# Minibinder design against serine acetyltransferase

The target is serine acetyltransferase from the Terrabacteria group.

Target sequence: MSHRGAVIINPKTVIGDNINIATGVTIGQTNRGEKQGCPVIGNRVWIGTNAVIVGKITIGDDVLIAPNSYVNVDIPSHSVVVGNPAKIMPRENATEGYINNIV

Starting binder: SNFESLSKTQIIIIAIPIMKFLARLLLGIDLDQSFQIQMGEREEDEDEDEDERKYRFIVRVNGKIIFDIVMTQKEILNLYKEYKKYLKENQ

This is the structural model for those sequences.
């Protein structure tokens, strides 16, 4: 079986509910520096294709992480995150239309 | 003693290969391309056994939902065992 498009998640990561994870996503730890550790991720977070989320950071609720973003900093709730390095844009209801069928 | 529950993170880690396996087995679909998986834990009764906690999975390919299913932790673990058996039999 091909390993293309693998999703890699460090099991020490904490996630909330209604997390959307696309192909190619990596959620991992940083082994050195001030942000050594794994992410804590809130509710209603949409994580786009090939996005990378690393380190001891907090991602709030209602956050859209665009495809191919590299996230190694804290992200407030109600944000759209784009790029490498990540740019954080406040957006009320950031995941509306992306995370539907809330449990 | 009670069976220990898996964290939400542990659940989604094992659910991803399960959903790929089910898509191939049931639909003939290869999820290595353009898939998304959404997971949420349904509200649970305080008295509910950890093995009976329910998780809703919504799996999309190119934006189209191919699965919208609810599974208990027990069902997830049983399917993971079947997935591993399949891998061993198919190298």
């Amino acid at each position: 079986m091909s390993h293309r498009g693998a999703v890699i998640i460090n099991p020490k990561t904490v996630i909330g509910d209604n997390i959307n994870i696309a192909t190619g996503v990596t959620i991992g730890q940083t082994n050195r520096g001030e942000k050594q550790g794994c992410p804590v991720i809130g509710n209603r977070v949409w994580i786009g294709t090939n996005a990378v989320i690393v380190g001891k950071i907090t991602i709030g609720d209602d956050v859209l992480i665009a495809p191919n973003s590299y996230v190694n900093v804290d992200i407030p709730s109600h944000s759209v995150v784009v790029g490498n390095p990540a740019k954080i844009m406040p957006r009320e209801n950031a995941t509306e239309g992306y995370i539907n069928n809330i449990v | 003693s009670n069976f220990e529950s898996l964290s939400k993170t542990q659940i989604i880690i094992i659910a991803i290969p399960i959903m790929k396996f089910l898509a191939r087995l049931l639909l003939g679909i290869d999820l290595d391309q353009s898939f998304q998986i959404q997971m949420g834990e349904r509200e649970e009764d305080e008295d509910e056994d950890e093995d009976e906690r329910k998780y809703r999975f919504i799996v999309r390919v190119n934006g189209k939902i191919i699965f919208d299913i609810v599974m208990t932790q027990k069902e997830i673990l049983n399917l993971y065992k079947e997935y591993k058996k399949y891998l061993k039999e198919n190298q």

All structures and shifts in binding described here are computed predictions, not measurements.

## 1. p.Ile13Val and p.Met39His

With p.Ile13Val and p.Met39His in the binder, predicted affinity falls sharply. In helix 1, the shorter Val13 keeps target Ile9 but loses Pro11. In strand 1, His39 retains methionine's backbone pairing and adds hydrogen bonds, yet binder Ile12 and Ile37 both lose target Ile21. The polar gains probably cannot replace that hydrophobic packing. The starting design remains the incumbent.

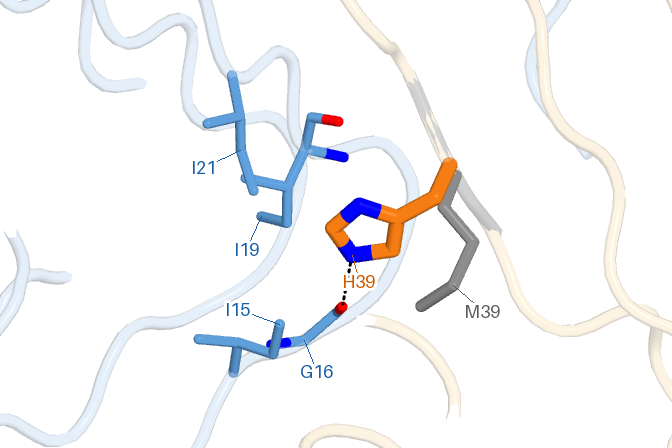
Binder p.Met39His (old side chain gray, new orange) with target Ile15, Gly16, Ile19 and Ile21 (blue). Each close-up shows one of several predicted models, with close polar atoms joined by dashes; the text follows the consensus of the predictions, so the two can differ.

## 2. p.Phe35His and p.Ile65Leu

This candidate combines p.Phe35His and p.Ile65Leu, and the modelled interaction gets much weaker. Binder Phe35, in strand 1, lies against target Val7 and Thr23, while binder Ile65, in strand 3, has no stable target contact. Histidine may be too polar here, but the candidate cannot be placed reliably.

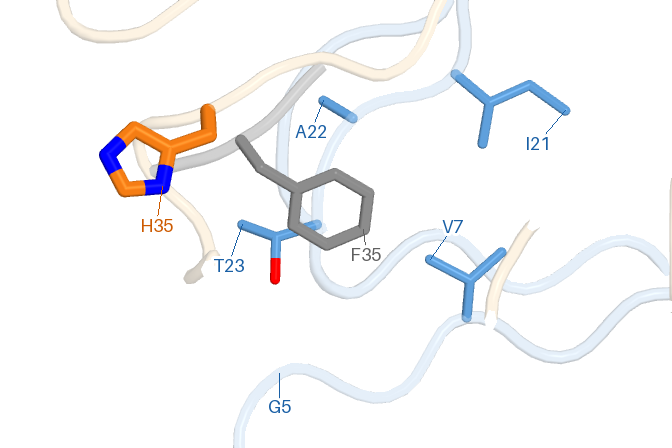
Binder p.Phe35His, overlaid on the earlier pose, with target Val7 and Thr23.

## 3. p.Met39Pro and p.Glu41Tyr

After p.Met39Pro and p.Glu41Tyr, predicted affinity decreases steeply. The incumbent's Met39 pairs with the backbone of target Asn18 and Ile19, and the binder backbone at Glu41 bonds to target Asp17. The new binding geometry is uncertain, but proline lacks an amide hydrogen and plausibly disrupts strand pairing.

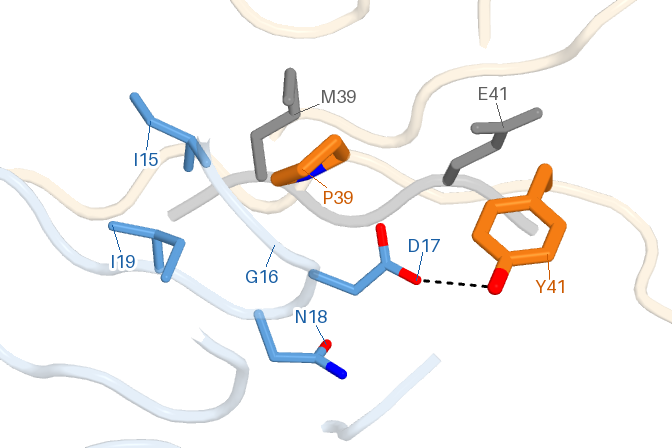
Binder p.Met39Pro and p.Glu41Tyr with target Asp17, Asn18 and Ile19.

## 4. p.Ile13Val and p.Phe35Val

Pairing p.Ile13Val with p.Phe35Val makes the modelled interaction far weaker. Both changes shrink side chains that cover a largely nonpolar target surface, including Val7, Ile9 and Pro11. Poorer coverage is a possible cause, though no dependable arrangement emerges to confirm it.

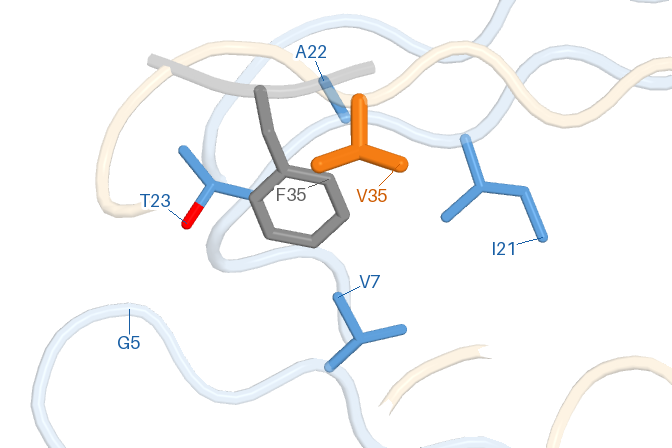
Binder p.Phe35Val, overlaid on the earlier pose, with target Val7, Ile21 and Thr23.

## 5. p.Ile16Ala and p.Arg56Phe

The changes are p.Ile16Ala and p.Arg56Phe, and predicted affinity falls far below the incumbent's. Binder Ile16 normally touches target Val7, while binder Arg56, in strand 2, bonds to the backbone of target Asn101 and contacts Val103. Alanine has little reach and a phenyl ring cannot donate that bond, so either could matter; the candidate's placement is unresolved.

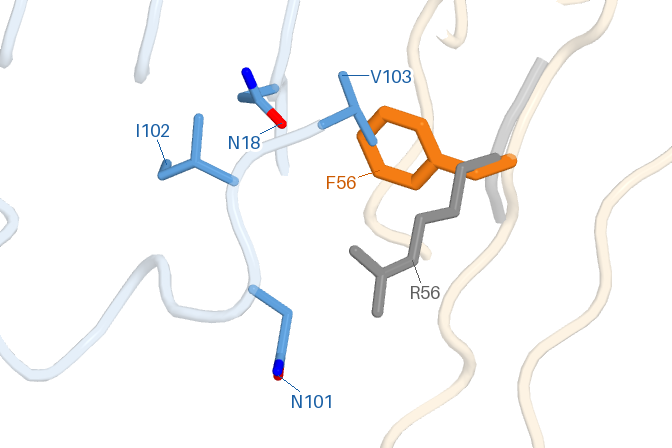
Binder p.Arg56Phe, overlaid on the earlier pose, with target Asn101, Ile102 and Val103.

## 6. p.Gln38Asn and p.Glu41Asp

With p.Gln38Asn and p.Glu41Asp, predicted affinity decreases greatly. Each strand 1 side chain keeps its chemistry but loses a methylene. Binder Gln38 spans target Asn18, Asn20 and the Asn100 backbone, which asparagine may be too short to do, and binder Asp41 retains a like charge to target Asp17. No trustworthy pose is available to check this.

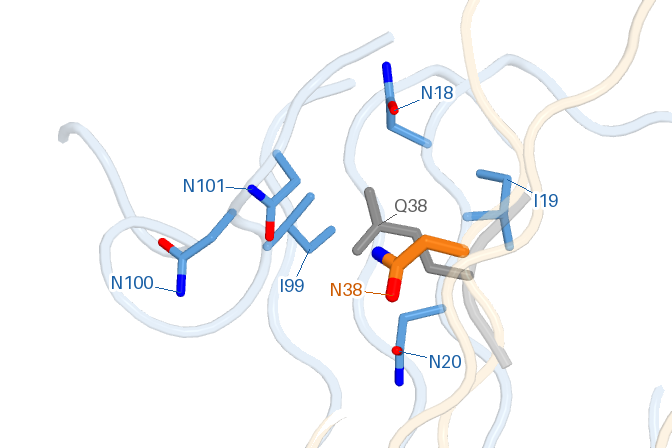
Binder p.Gln38Asn, overlaid on the earlier pose, with target Asn18, Asn20 and Asn100.

## 7. p.Lys20Gln and p.Arg42Ile

This candidate combines p.Lys20Gln and p.Arg42Ile, and predicted affinity rises. Binder position 20 gives up a glancing contact with target Gly5, while binder Ile42 brushes target Val103, a suitably nonpolar neighbor that arginine does not hold. Binder Gln38 gains hydrogen bonds to target Asn20 and the Tyr98 backbone, and binder Phe35 trades its packing on the target for another backbone bond to Thr23. The benefit may therefore be indirect. This becomes the incumbent.

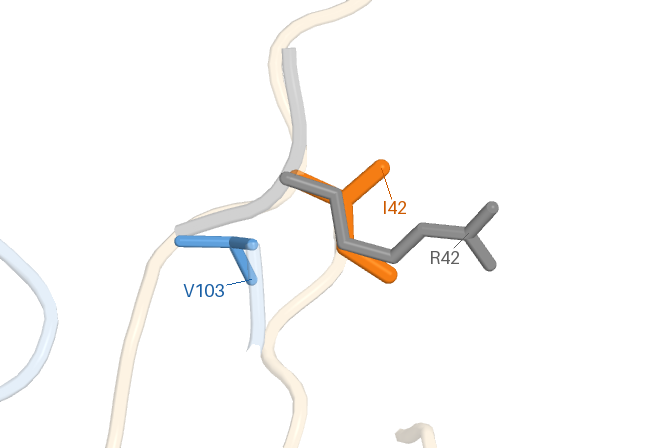
Binder p.Arg42Ile with target Val103.

## 8. p.Asp32Ile and p.Phe35Val

After p.Asp32Ile and p.Phe35Val, the modelled interaction gets much weaker. Binder loop position 32 loses a faint contact with target Thr23, though Val35 preserves the binder's backbone bonds there. Farther away, binder Ile12 loses target Ile15 and Ile21, suggesting that the large Phe35 ring may help seat helix 1.

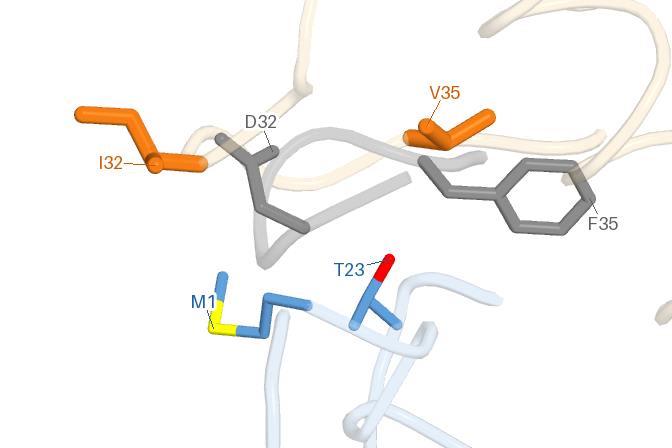
Binder p.Phe35Val and p.Asp32Ile with target Met1 and Thr23.

## 9. p.Arg24Asp and p.Ile37Val

When p.Arg24Asp accompanies p.Ile37Val, predicted affinity falls. Neither residue at binder position 24 engages the target consistently. Binder Val37 keeps its backbone pairing with target Ile21 but loses the side-chain contact, so isoleucine's extra carbon seems useful.

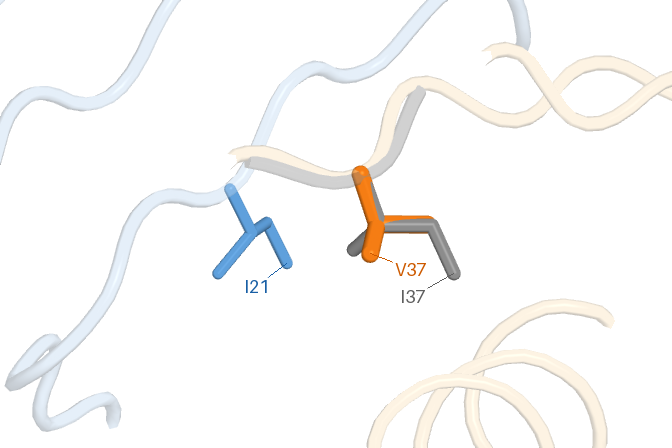
Binder p.Ile37Val with target Ile21.

## 10. p.Gln36Glu and p.Tyr55Phe

With p.Gln36Glu and p.Tyr55Phe, predicted affinity increases. Binder Glu36 rests on target Ala22 just as glutamine does, and binder position 55, in strand 2, makes no lasting target contact either way. The contacts do not explain the gain. Both changes carry forward in the new incumbent.

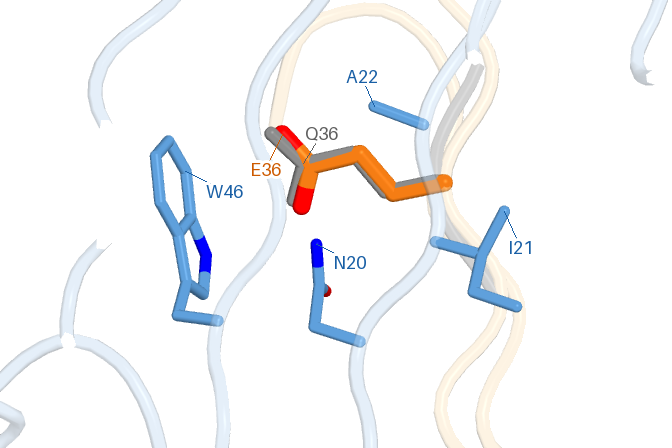
Binder p.Gln36Glu with target Asn20, Ala22 and Trp46.

## 11. p.Ile12Leu and p.Phe35Met

Together, p.Ile12Leu and p.Phe35Met make the modelled interaction weaker. Binder Leu12 adds target Ile9 to the existing Ile15 and Ile21 contacts, and binder Met35 leans on target Thr23. However, binder Ile37 loses target Ile21. Side-chain shape may matter more here than added hydrophobic contact.

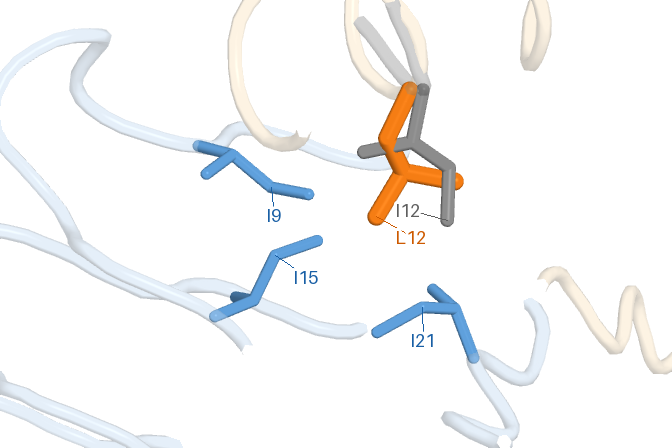
Binder p.Ile12Leu with target Ile9, Ile15 and Ile21.

## 12. p.Asp32Thr and p.Glu41Gln

The changes p.Asp32Thr and p.Glu41Gln leave predicted affinity essentially unchanged. Binder position 32 has no persistent target contact before or after. Position 41 bonds to target Asp17 through its backbone, which glutamine does too. The incumbent stays.

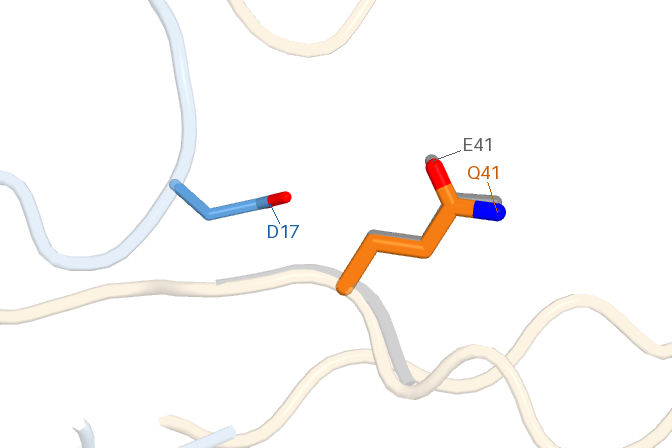
Binder p.Glu41Gln with target Asp17.

## 13. p.Glu41Ser and p.Arg56His

After p.Glu41Ser and p.Arg56His, predicted affinity decreases. Binder Ser41 adds a hydrogen bond to target Asp17. The shorter binder His56, however, loses arginine's hydrogen bond and packing with target Ile102, and binder Ile58 lets go of the same residue. A looser hold on the target's tail probably outweighs the new bond.

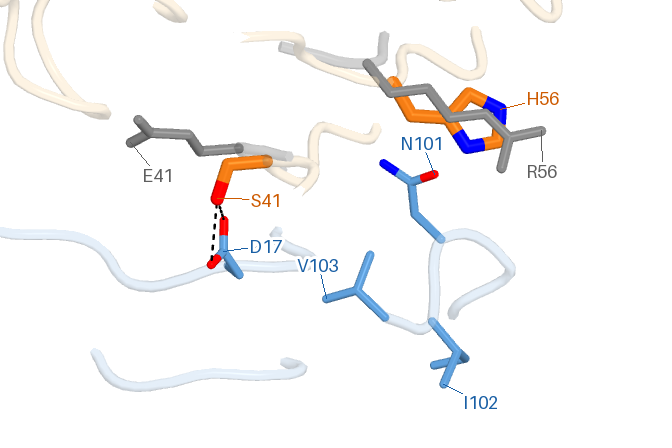
Binder p.Arg56His and p.Glu41Ser with target Asp17, Ile102 and Val103.

## 14. p.Lys8Asp and p.Glu41Lys

This candidate carries p.Lys8Asp and p.Glu41Lys, and predicted affinity falls sharply. In helix 1, binder Lys8 lies against target Ile15 and forms a salt bridge with Asp17; aspartate does neither and may be repelled. Binder Thr9 and Ile12 also lose packing. Binder Lys41 keeps the backbone bond to target Asp17 but supplies no replacement salt bridge.

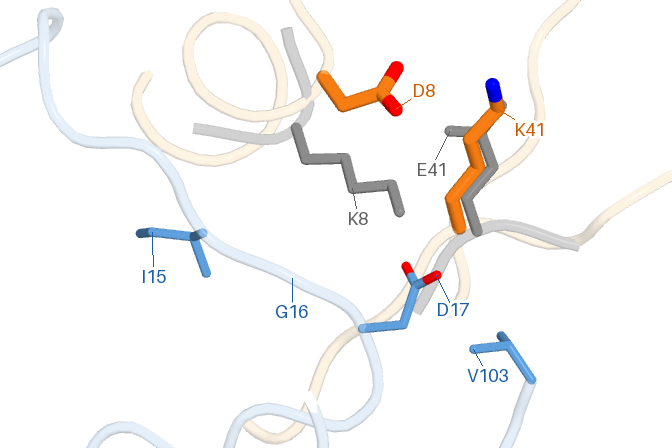
Binder p.Lys8Asp and p.Glu41Lys with target Ile15, Gly16 and Asp17.

## 15. p.Ile16Val and p.Gly40Thr

With p.Ile16Val and p.Gly40Thr, the modelled interaction gets far weaker. Binder Val16 still reaches target Val7. Where glycine only grazes the target, binder Thr40 bonds to target Asp17 and presses on Asn18. Meanwhile, binder Gln38 switches partners and binder Arg56 loses its bond to target Ile102, so the added bulk may disturb this polar network.

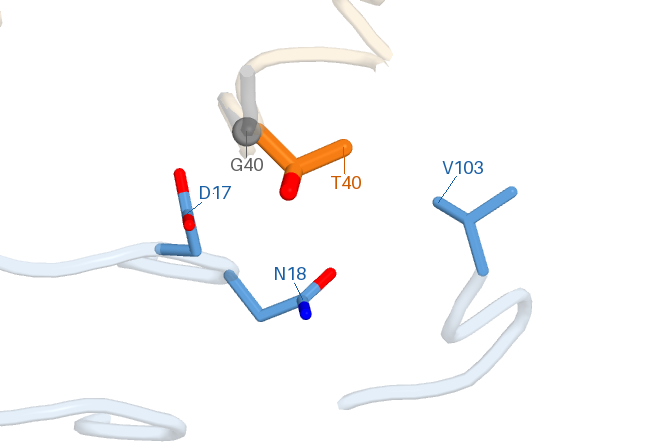
Binder p.Gly40Thr with target Asp17, Asn18 and Val103.

## 16. p.Phe35Tyr and p.Arg56Tyr

When p.Phe35Tyr joins p.Arg56Tyr, predicted affinity decreases. Binder Tyr35 gains packing against target Thr23 but loses a hydrogen bond there, and binder Tyr56 leaves target Ile102 for Asn18 and Val103. Binder Ile12 and Ile37 both lose target Ile21, a plausible cost that cannot be assigned to either change alone.

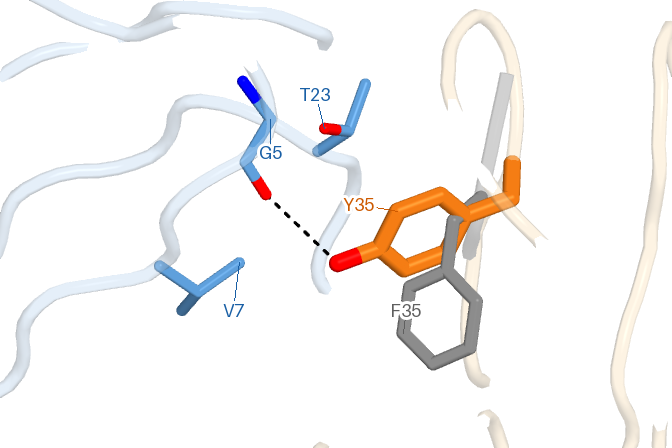
Binder p.Phe35Tyr with target Gly5, Val7 and Thr23.

## Final design

Candidate 10 is the overall best, carrying p.Lys20Gln, p.Gln36Glu, p.Arg42Ile and p.Tyr55Phe. Its predicted affinity is far above the starting design's, and its interface is modelled with confidence.

Final binder: SNFESLSKTQIIIIAIPIMQFLARLLLGIDLDQSFEIQMGEIEEDEDEDEDERKFRFIVRVNGKIIFDIVMTQKEILNLYKEYKKYLKENQ

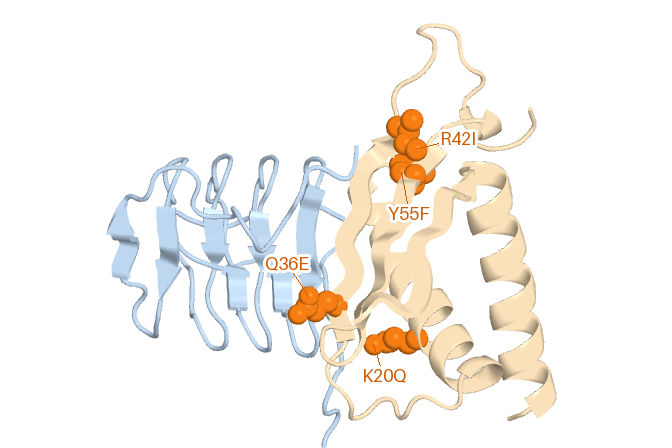
The final complex, with the target pale blue, the binder pale orange and side chains that differ from the start as orange spheres.

## What this target wants

The predictions favor a binder strand whose backbone at positions 35, 37 and 39 pairs with target Thr23, Ile21, Ile19 and Asn18. Beside it, binder Ile12, Ile13, Ile16 and Ile37 supply branched hydrophobic side chains to target Val7, Ile9, Pro11, Ile15 and Ile21. A positive binder Lys8 meets target Asp17, and the small, polar binder Thr9 bonds to the backbone of target Thr13 and Ile15.

Toward the target's tail, the models prefer long hydrogen-bond donors: binder Gln38 for target Asn20 and the Tyr98 backbone, and binder Arg56 for the target's Ile102 backbone. Nonpolar binder Ile42 and Ile58 cover target Val103 and Ile102.

Because the changes come in pairs, individual preferences are inferences. The predictions favor keeping binder Phe35, since every candidate replacing it fares worse. They disfavor an acid at binder position 8, proline at 39, added bulk at 40, and shorter side chains at 13, 16, 37, 38 or 56, even when new contacts appear elsewhere.